A tryptophan on one of the target's helices stood out at this site, amid charged side chains and a short way from the edge of a β-strand. The target was a bacterial GIY-YIG nuclease family protein, possibly a single domain of it, and the binder was a nanobody.

Target sequence: MKRPVIYILSNERNTVLYIGVTSNLIQRVYQHKHKTIRGFSAKYNLTKLVYFETFDDMDNAITREKRLKQWHRRWQERLIGEMNPDWRDLYFDII

Starting nanobody: EVKLVESGGGLVQPGGSLRLSCAASGGIFSLARFGWYRQTPGKQRDLVAEINRWGDTFYGDSVKGRFTISRDNTKNTVYLQMNSLKPEDTAVYYCARVDSVRVGVGAKFSLYWGQGTQVTVSS

Backbone model:
């Protein structure tokens, strides 16, 4: 069963972040990497998966995504760094 | 098992103050993030305040400057000090606990709610 996931993408320099929610993390990140999704992430080449968080329920995931988008950038960076201190592309660990 | 028990609600006049408490058990309190939410009938729960494990805080615009969230890691308790209360602050207030626990290279989000405590601000 697919679980709701929030995820954070960055560019290579980790200077721009994109926060999204999906029920299929691997497919969604693949779409970002191959630019089949138009918009902000394609414009800034946001393809590196730096953080993700699974949920038991989509409403909680959507609420969490909205909260994270309202955080100061420093708080987002701290969240990422605790789980992924090297800011590695996690996509290649989940495929 | 994580449990959250709110207390401190009640009836208060406009301009008054209340202090809500959230007693938490289960899990590791010092690593968790907490928040207070409030809800009026027929509406979604609105964020009032959040506090992370390092003590950084966030407040909703309607309560900023009037409410203060804090935590006491020795008592496993989260507080909401509510000052200058207004009728529009009337709601059921819920404590929330958020865990983000490493699972492989990612995290698992868990959200826990208390039962709620009623706050009524009326003449």
């Amino acid at each position: 069963m697919k679980r709701p996931v929030i995820y954070i993408l960055s560019n290579e320099r980790n200077t721009v972040l994109y926060i999204g929610v999906t029920s299929n993390l691997i497919q969604r990140v693949y779409q970002h990497k191959h630019k089949t999704i138009r918009g902000f992430s394609a414009k800034y080449n946001l393809t590196k998966l730096v953080y993700f968080e699974t949920f038991d329920d989509m409403d909680n995931a959507i609420t969490r995504e909205k909260r994270l988008k309202q955080w100061h950038r420093r708080w987002q960076e701290r969240l990422i760094g605790e789980m992924n201190p090297d800011w590695r592309d996690l996509y290649f660990d989940i495929i | 098992e994580v449990k959250l028990v709110e207390s401190g609600g009640g009836l208060v006049q406009p301009g008054g103050s209340l202090r809500l408490s959230c007693a938490a058990s289960g899990g590791i309190f010092s690593l968790a993030r907490f928040g207070w939410y409030r809800q009026t009938p027929g509406k979604q729960r609105d964020l009032v305040a959040e506090i992370n494990r390092w003590g950084d805080t966030f407040y909703g615009d309607s309560v900023k400057g009037r409410f203060t969230i804090s935590r006491d890691n020795t008592k496993n308790t989260v507080y909401l000090q509510m000052n200058s209360l207004k009728p529009e602050d009337t709601a059921v207030y819920y404590c929330a606990r958020v865990d983000s626990v490493r699972v492989g290279v990612g995290a698992k989000f868990s959200l826990y709610w208390g039962q709620g405590t009623q706050v009524t601000v009326s003449s």

Binding was never measured; every structure and effect here came from a prediction model. Numbering runs sequentially along each chain and follows no antibody scheme.

At the start, the nanobody's CDR2 covered that tryptophan, W75, while CDR3 paired with the target strand at F52 and T54. Each mutant was made from, and compared with, the best design so far, called the incumbent. All mutations were in the binder.

S100K replaced a CDR3 serine that hydrogen-bonded to target E53 and R64. The predicted effect was strongly negative. The mutant could not be placed reliably on the target, so any explanation is tentative, but a long, positive lysine may have fitted poorly beside R64.

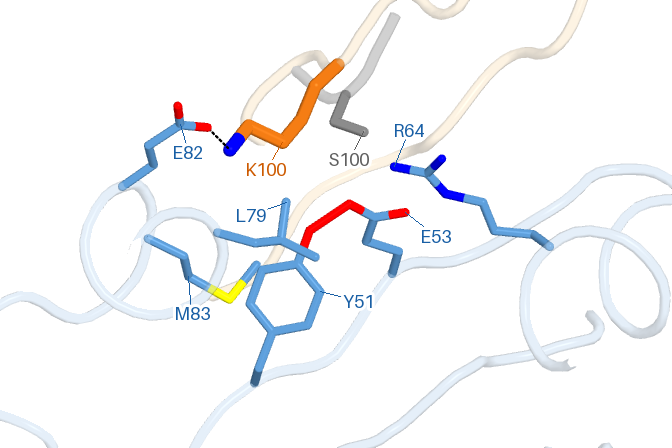
S100K near target E53 and R64, with the old side chain in gray, the new one in orange and target residues in blue. The close-ups each come from a single predicted structure, whose polar contacts are dashed; a bond that most other predictions lack is treated as absent in the text.

R33L changed a CDR1 arginine that lay close to target R64. The mutant scored far above the start and became the incumbent. The leucine rested against target W71, and new contacts formed between binder D56 and target W75, binder K108 and target T54, and binder F109 and target N60. The mutation probably both relieved charge repulsion and gave the indole ring a nonpolar neighbour.

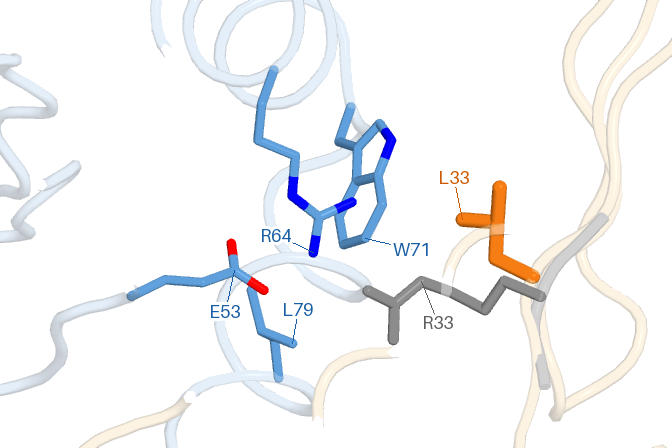
R33L with target E53, R64, W71 and L79.

In CDR3, R102K altered an arginine that lay against target M83 and hydrogen-bonded to the backbone of E82 and M83. The predicted effect was neutral, and arginine stayed. Lysine kept both interactions with M83, suggesting that the bond to E82 was dispensable.

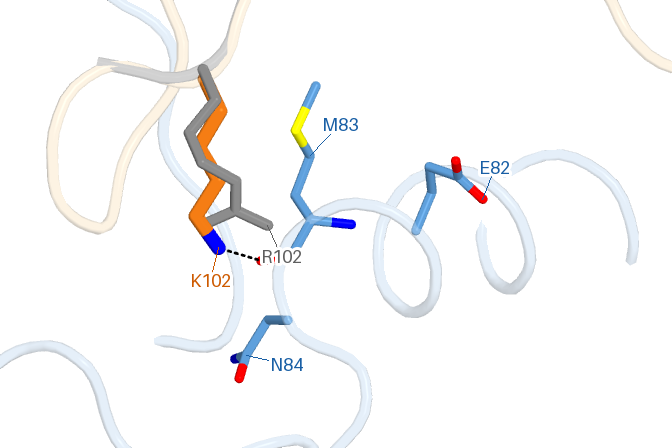
R102K beside target E82, M83 and N84.

A107H put a ring on a CDR3 residue that touched target E53 and formed backbone hydrogen bonds with F52 and T54. The modelled interface deteriorated sharply. Histidine kept the strand pairing and reached target Y51 and M83, but binder S100 lost its bond to target R64, and binder K108 left target T54. The added bulk may have displaced the surrounding loop.

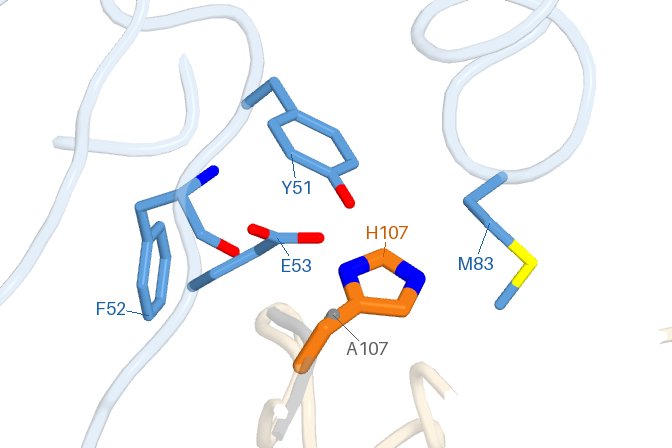
A107H among target Y51, F52, E53 and M83.

N52L replaced a CDR2 asparagine that only grazed target W75. This mutation was expected to enhance affinity, and it joined R33L in the incumbent. Leucine contacted both target tryptophans, W71 and W75, while binder W54 and F58 also settled against W75. Better coverage of the two rings apparently outweighed the losses, which included the salt bridge from binder D56 to target R78.

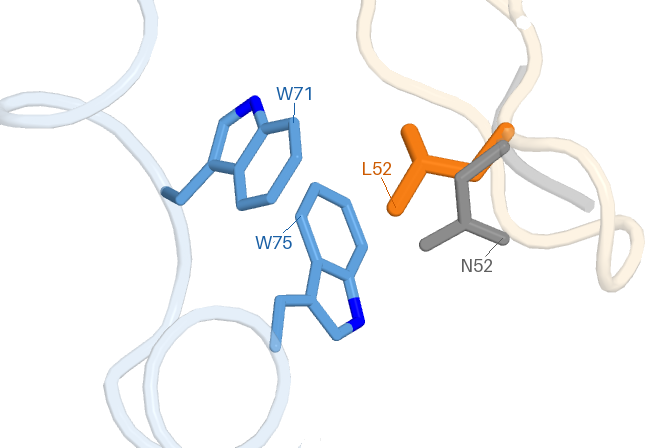
N52L with target W71 and W75.

E50D shortened a CDR2 glutamate that formed a salt bridge with target R67 and a hydrogen bond with W71. The mutant scored far below the incumbent. Aspartate held the salt bridge but lost the hydrogen bond, probably because a side chain one methylene shorter could not reach both partners.

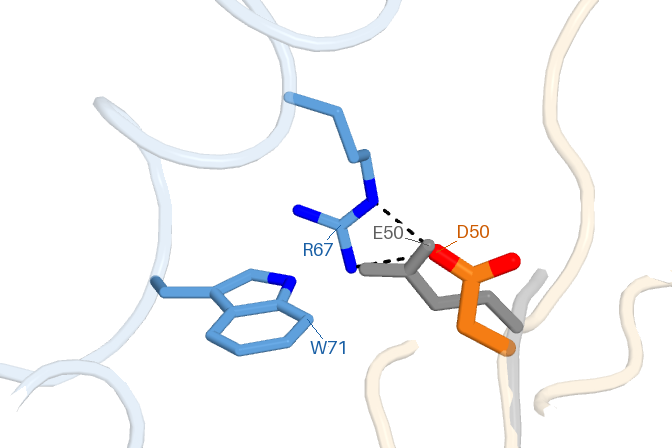
E50D with target R67 and W71.

S100E placed an acid where the CDR3 serine now hydrogen-bonded to target E53. The predicted effect was negative. Glutamate gained a salt bridge with target R64 but sat near the like charge of E53. With opposite charges side by side on the target, a long residue of either sign, lysine or glutamate, seemed likely to meet repulsion or crowding.

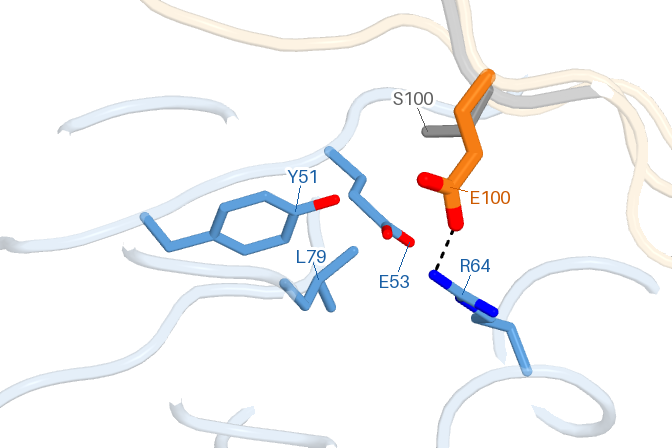
S100E among target Y51, E53, R64 and L79.

L52F enlarged the CDR2 leucine lying against target W71 and W75. The mutant scored level with the incumbent, which was retained. Phenylalanine touched both rings, but binder L33 and E50 lost their contacts with W71, among other shifts. Any benefit of the larger surface may have been spent in disturbing its neighbours.

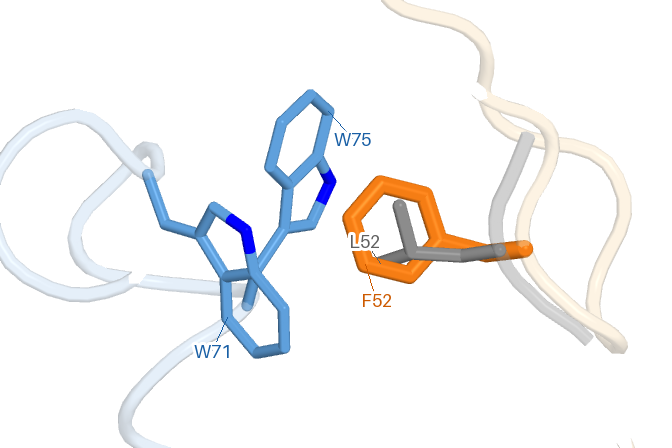
L52F beside target W71 and W75.

A107G removed the methyl group from the CDR3 alanine paired with target F52 and T54. Predicted affinity was essentially unchanged, and alanine remained. Glycine made the same backbone hydrogen bonds. Together with the histidine result, this suggested a position that worked through its main chain and had little room for bulk.

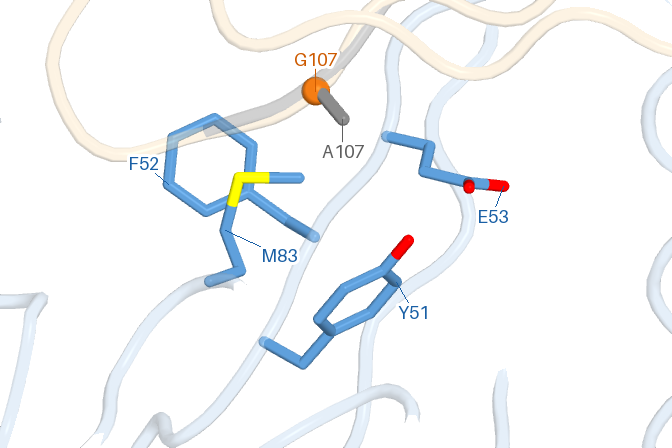
A107G near target Y51, F52, E53 and M83.

V105G/F109Y changed two CDR3 residues: the valine touched target F52 and D93, and the phenylalanine lay against target E53, F55, N60 and R64. The pair was expected to reduce affinity greatly. Glycine only brushed target F52 and L90, while tyrosine kept most of the ring's contacts but lost N60. Loss of the valine's packing was a plausible cause, although neither mutation was tested alone.

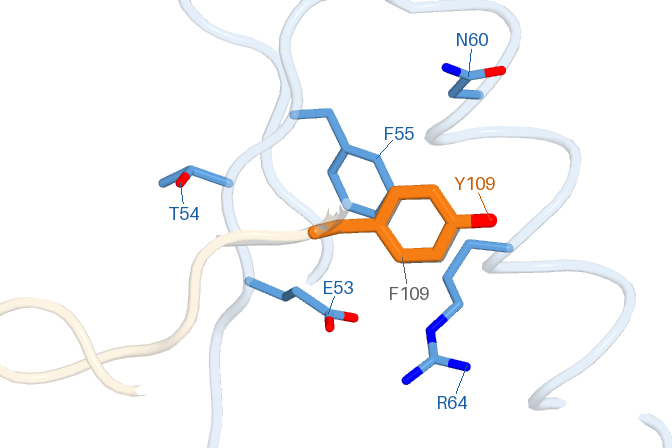
F109Y, from V105G/F109Y, with target E53, T54, F55, N60 and R64.

L52V put a shorter, β-branched residue in place of the leucine spanning target W71 and W75. The modelled interface deteriorated. Valine reached only W75. Since leucine and phenylalanine contacted both rings and fared better than valine or asparagine, bridging the pair appeared to be what counted.

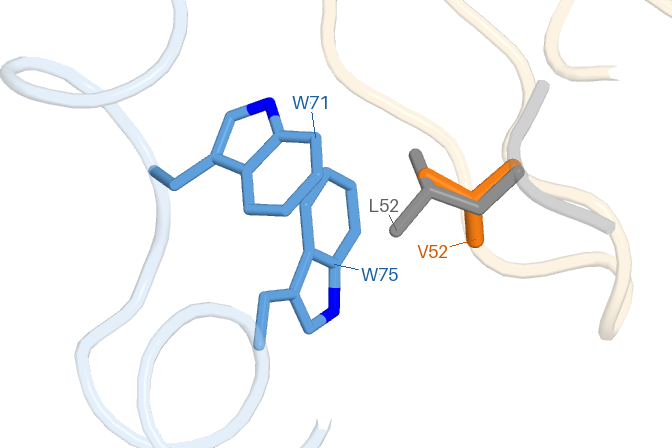
L52V with target W71 and W75.

R53K/F109I altered a CDR2 arginine salt-bridged to target E82, along with the CDR3 phenylalanine resting on target E53, F55, N60 and R64. The mutant scored above the incumbent and replaced it. Lysine preserved the salt bridge, and isoleucine retained target E53, F55 and the backbone bond to T54. Binder W54 gained a hydrogen bond to target E82, binder D56 regained target R78, and binder L111 reached target T63, though W54 left target W75 and binder S100 lost target E53. The smaller side chains may have let the loops settle differently, but the gain could not be assigned to either one.

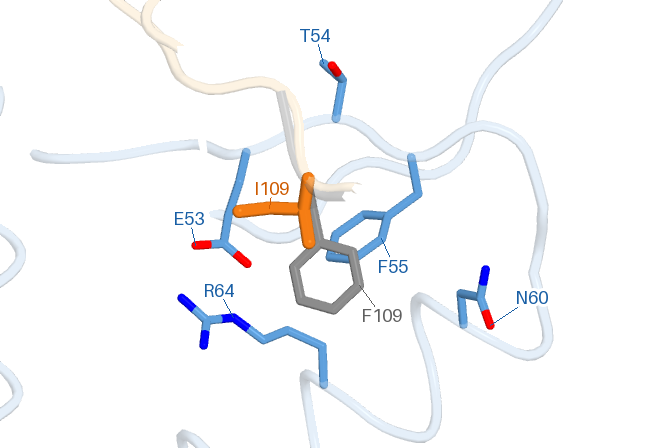
F109I, from R53K/F109I, with target E53, T54, F55, N60 and R64.

F58Y added a hydroxyl to a CDR2 ring lying against target R67 and W75. The modelled interface was no better or worse, so phenylalanine stayed. Tyrosine kept those contacts and hydrogen-bonded to target Q70. Such a bond may merely replace one to water, giving little net benefit.

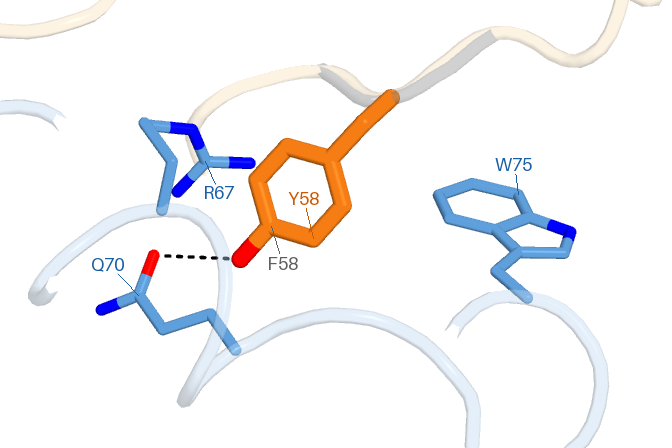
F58Y near target R67, Q70 and W75.

R102P replaced the CDR3 arginine that touched target M83 and hydrogen-bonded to its backbone. The predicted effect was negligible, and the incumbent stood. Proline kept the packing without the bond. Because arginine, lysine and proline all served, neither charge nor hydrogen bonding seemed important here.

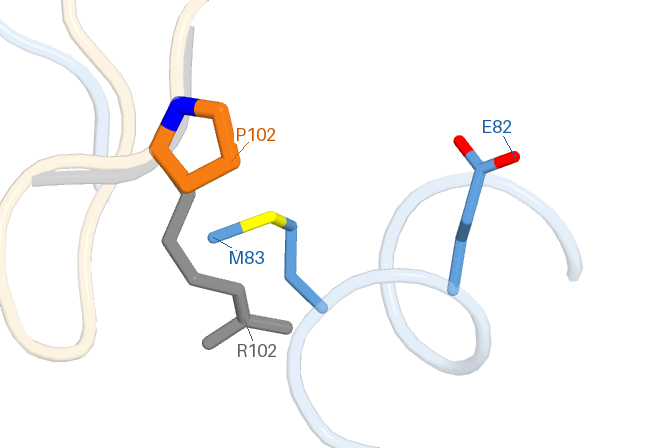
R102P beside target E82 and M83.

L52F was then made in the incumbent carrying K53 and I109, where leucine still contacted target W71 and W75. The two designs scored about the same, and leucine was kept. Phenylalanine covered both rings, while binder W54 traded target E82 for W75 and binder D56 lost target R78. Gains and losses probably cancelled.

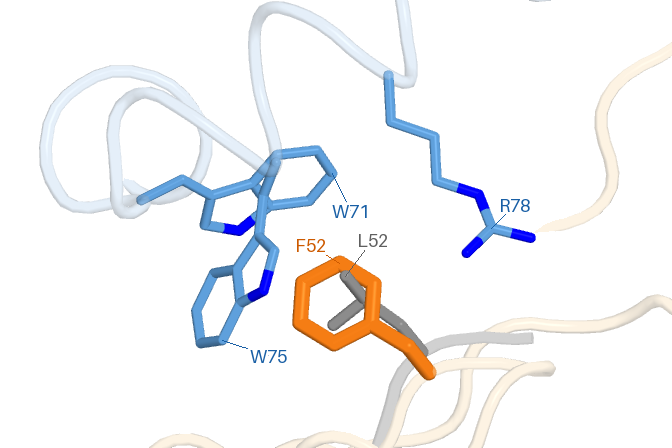
L52F with target W71, W75 and R78.

K53S exchanged the CDR2 lysine salt-bridged to target E82 for a small, neutral residue. Expected affinity hardly moved, and lysine remained. Serine made no consistent contact with the target, and binder W54 again shifted from target E82 to W75. The salt bridge apparently contributed little, as is common for surface ion pairs.

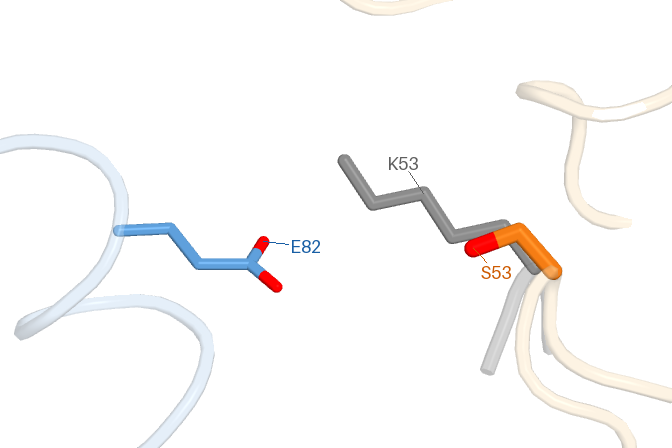
K53S beside target E82.

K108Y replaced a CDR3 lysine that paired with target D56 but also lay near the positive charge of target R3. The mutant scored on a par with the incumbent and was not adopted. Tyrosine leaned on target T54 and D56, and binder A107 lost one hydrogen bond to T54. New packing and relief from repulsion may have balanced the lost polar interactions.

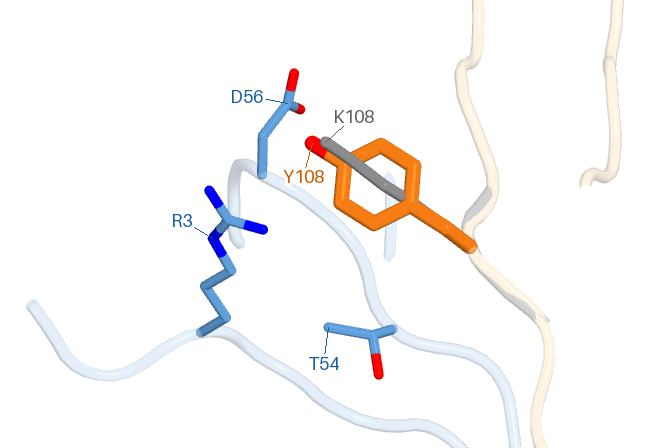
K108Y among target R3, T54 and D56.

E50D was also made in this incumbent, whose glutamate still engaged target R67 and W71. The predicted effect was negative, though less so than before. Aspartate again kept the salt bridge and lost the bond to W71, supporting the argument about reach. A new contact between binder W54 and target W71 may have softened the loss.

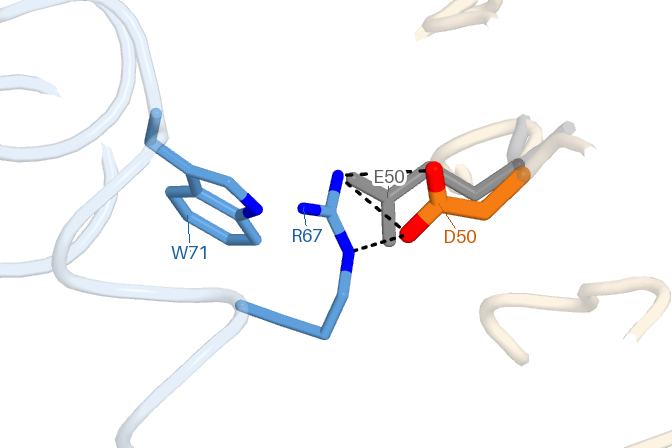
E50D near target R67 and W71.

The best design overall carried R33L/N52L/R53K/F109I. It scored far above the start, and its interface was predicted with confidence.

Final nanobody: EVKLVESGGGLVQPGGSLRLSCAASGGIFSLALFGWYRQTPGKQRDLVAEILKWGDTFYGDSVKGRFTISRDNTKNTVYLQMNSLKPEDTAVYYCARVDSVRVGVGAKISLYWGQGTQVTVSS

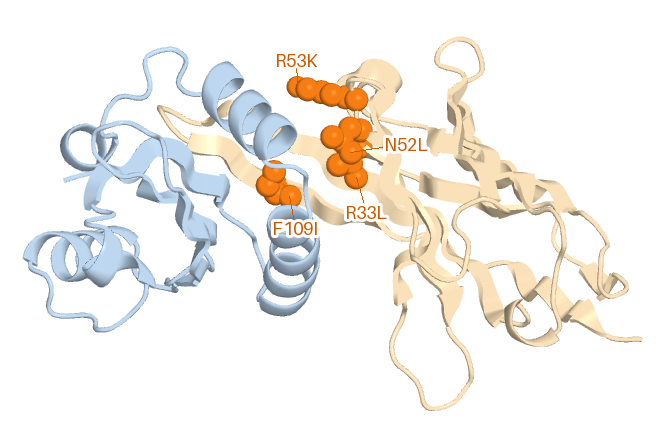
The whole final complex, with the target in pale blue, the binder in pale orange and the side chains that differ from the start as orange spheres.

The predictions favored a binder that covered target W71 and W75 with nonpolar side chains: leucine at binder position 33, and at 52 a residue large enough to span both rings, either leucine or phenylalanine. Beside them, glutamate at 50 had the length to engage target R67 and W71 together. Binder W54, D56 and F58 completed this patch, though only F58 was varied, and it tolerated tyrosine.

Along the target strand, the predictions favored backbone pairing through binder positions 107 and 109, with alanine or glycine at 107. Valine at 105 and isoleucine at 109 had support only from double mutants. Positions 53, 102 and 108 accepted quite different side chains. The choices to avoid were arginine at 33, long charged residues in place of serine at 100, bulk at 107, the V105G/F109Y pair, and side chains at 50 or 52 too short to reach target W71.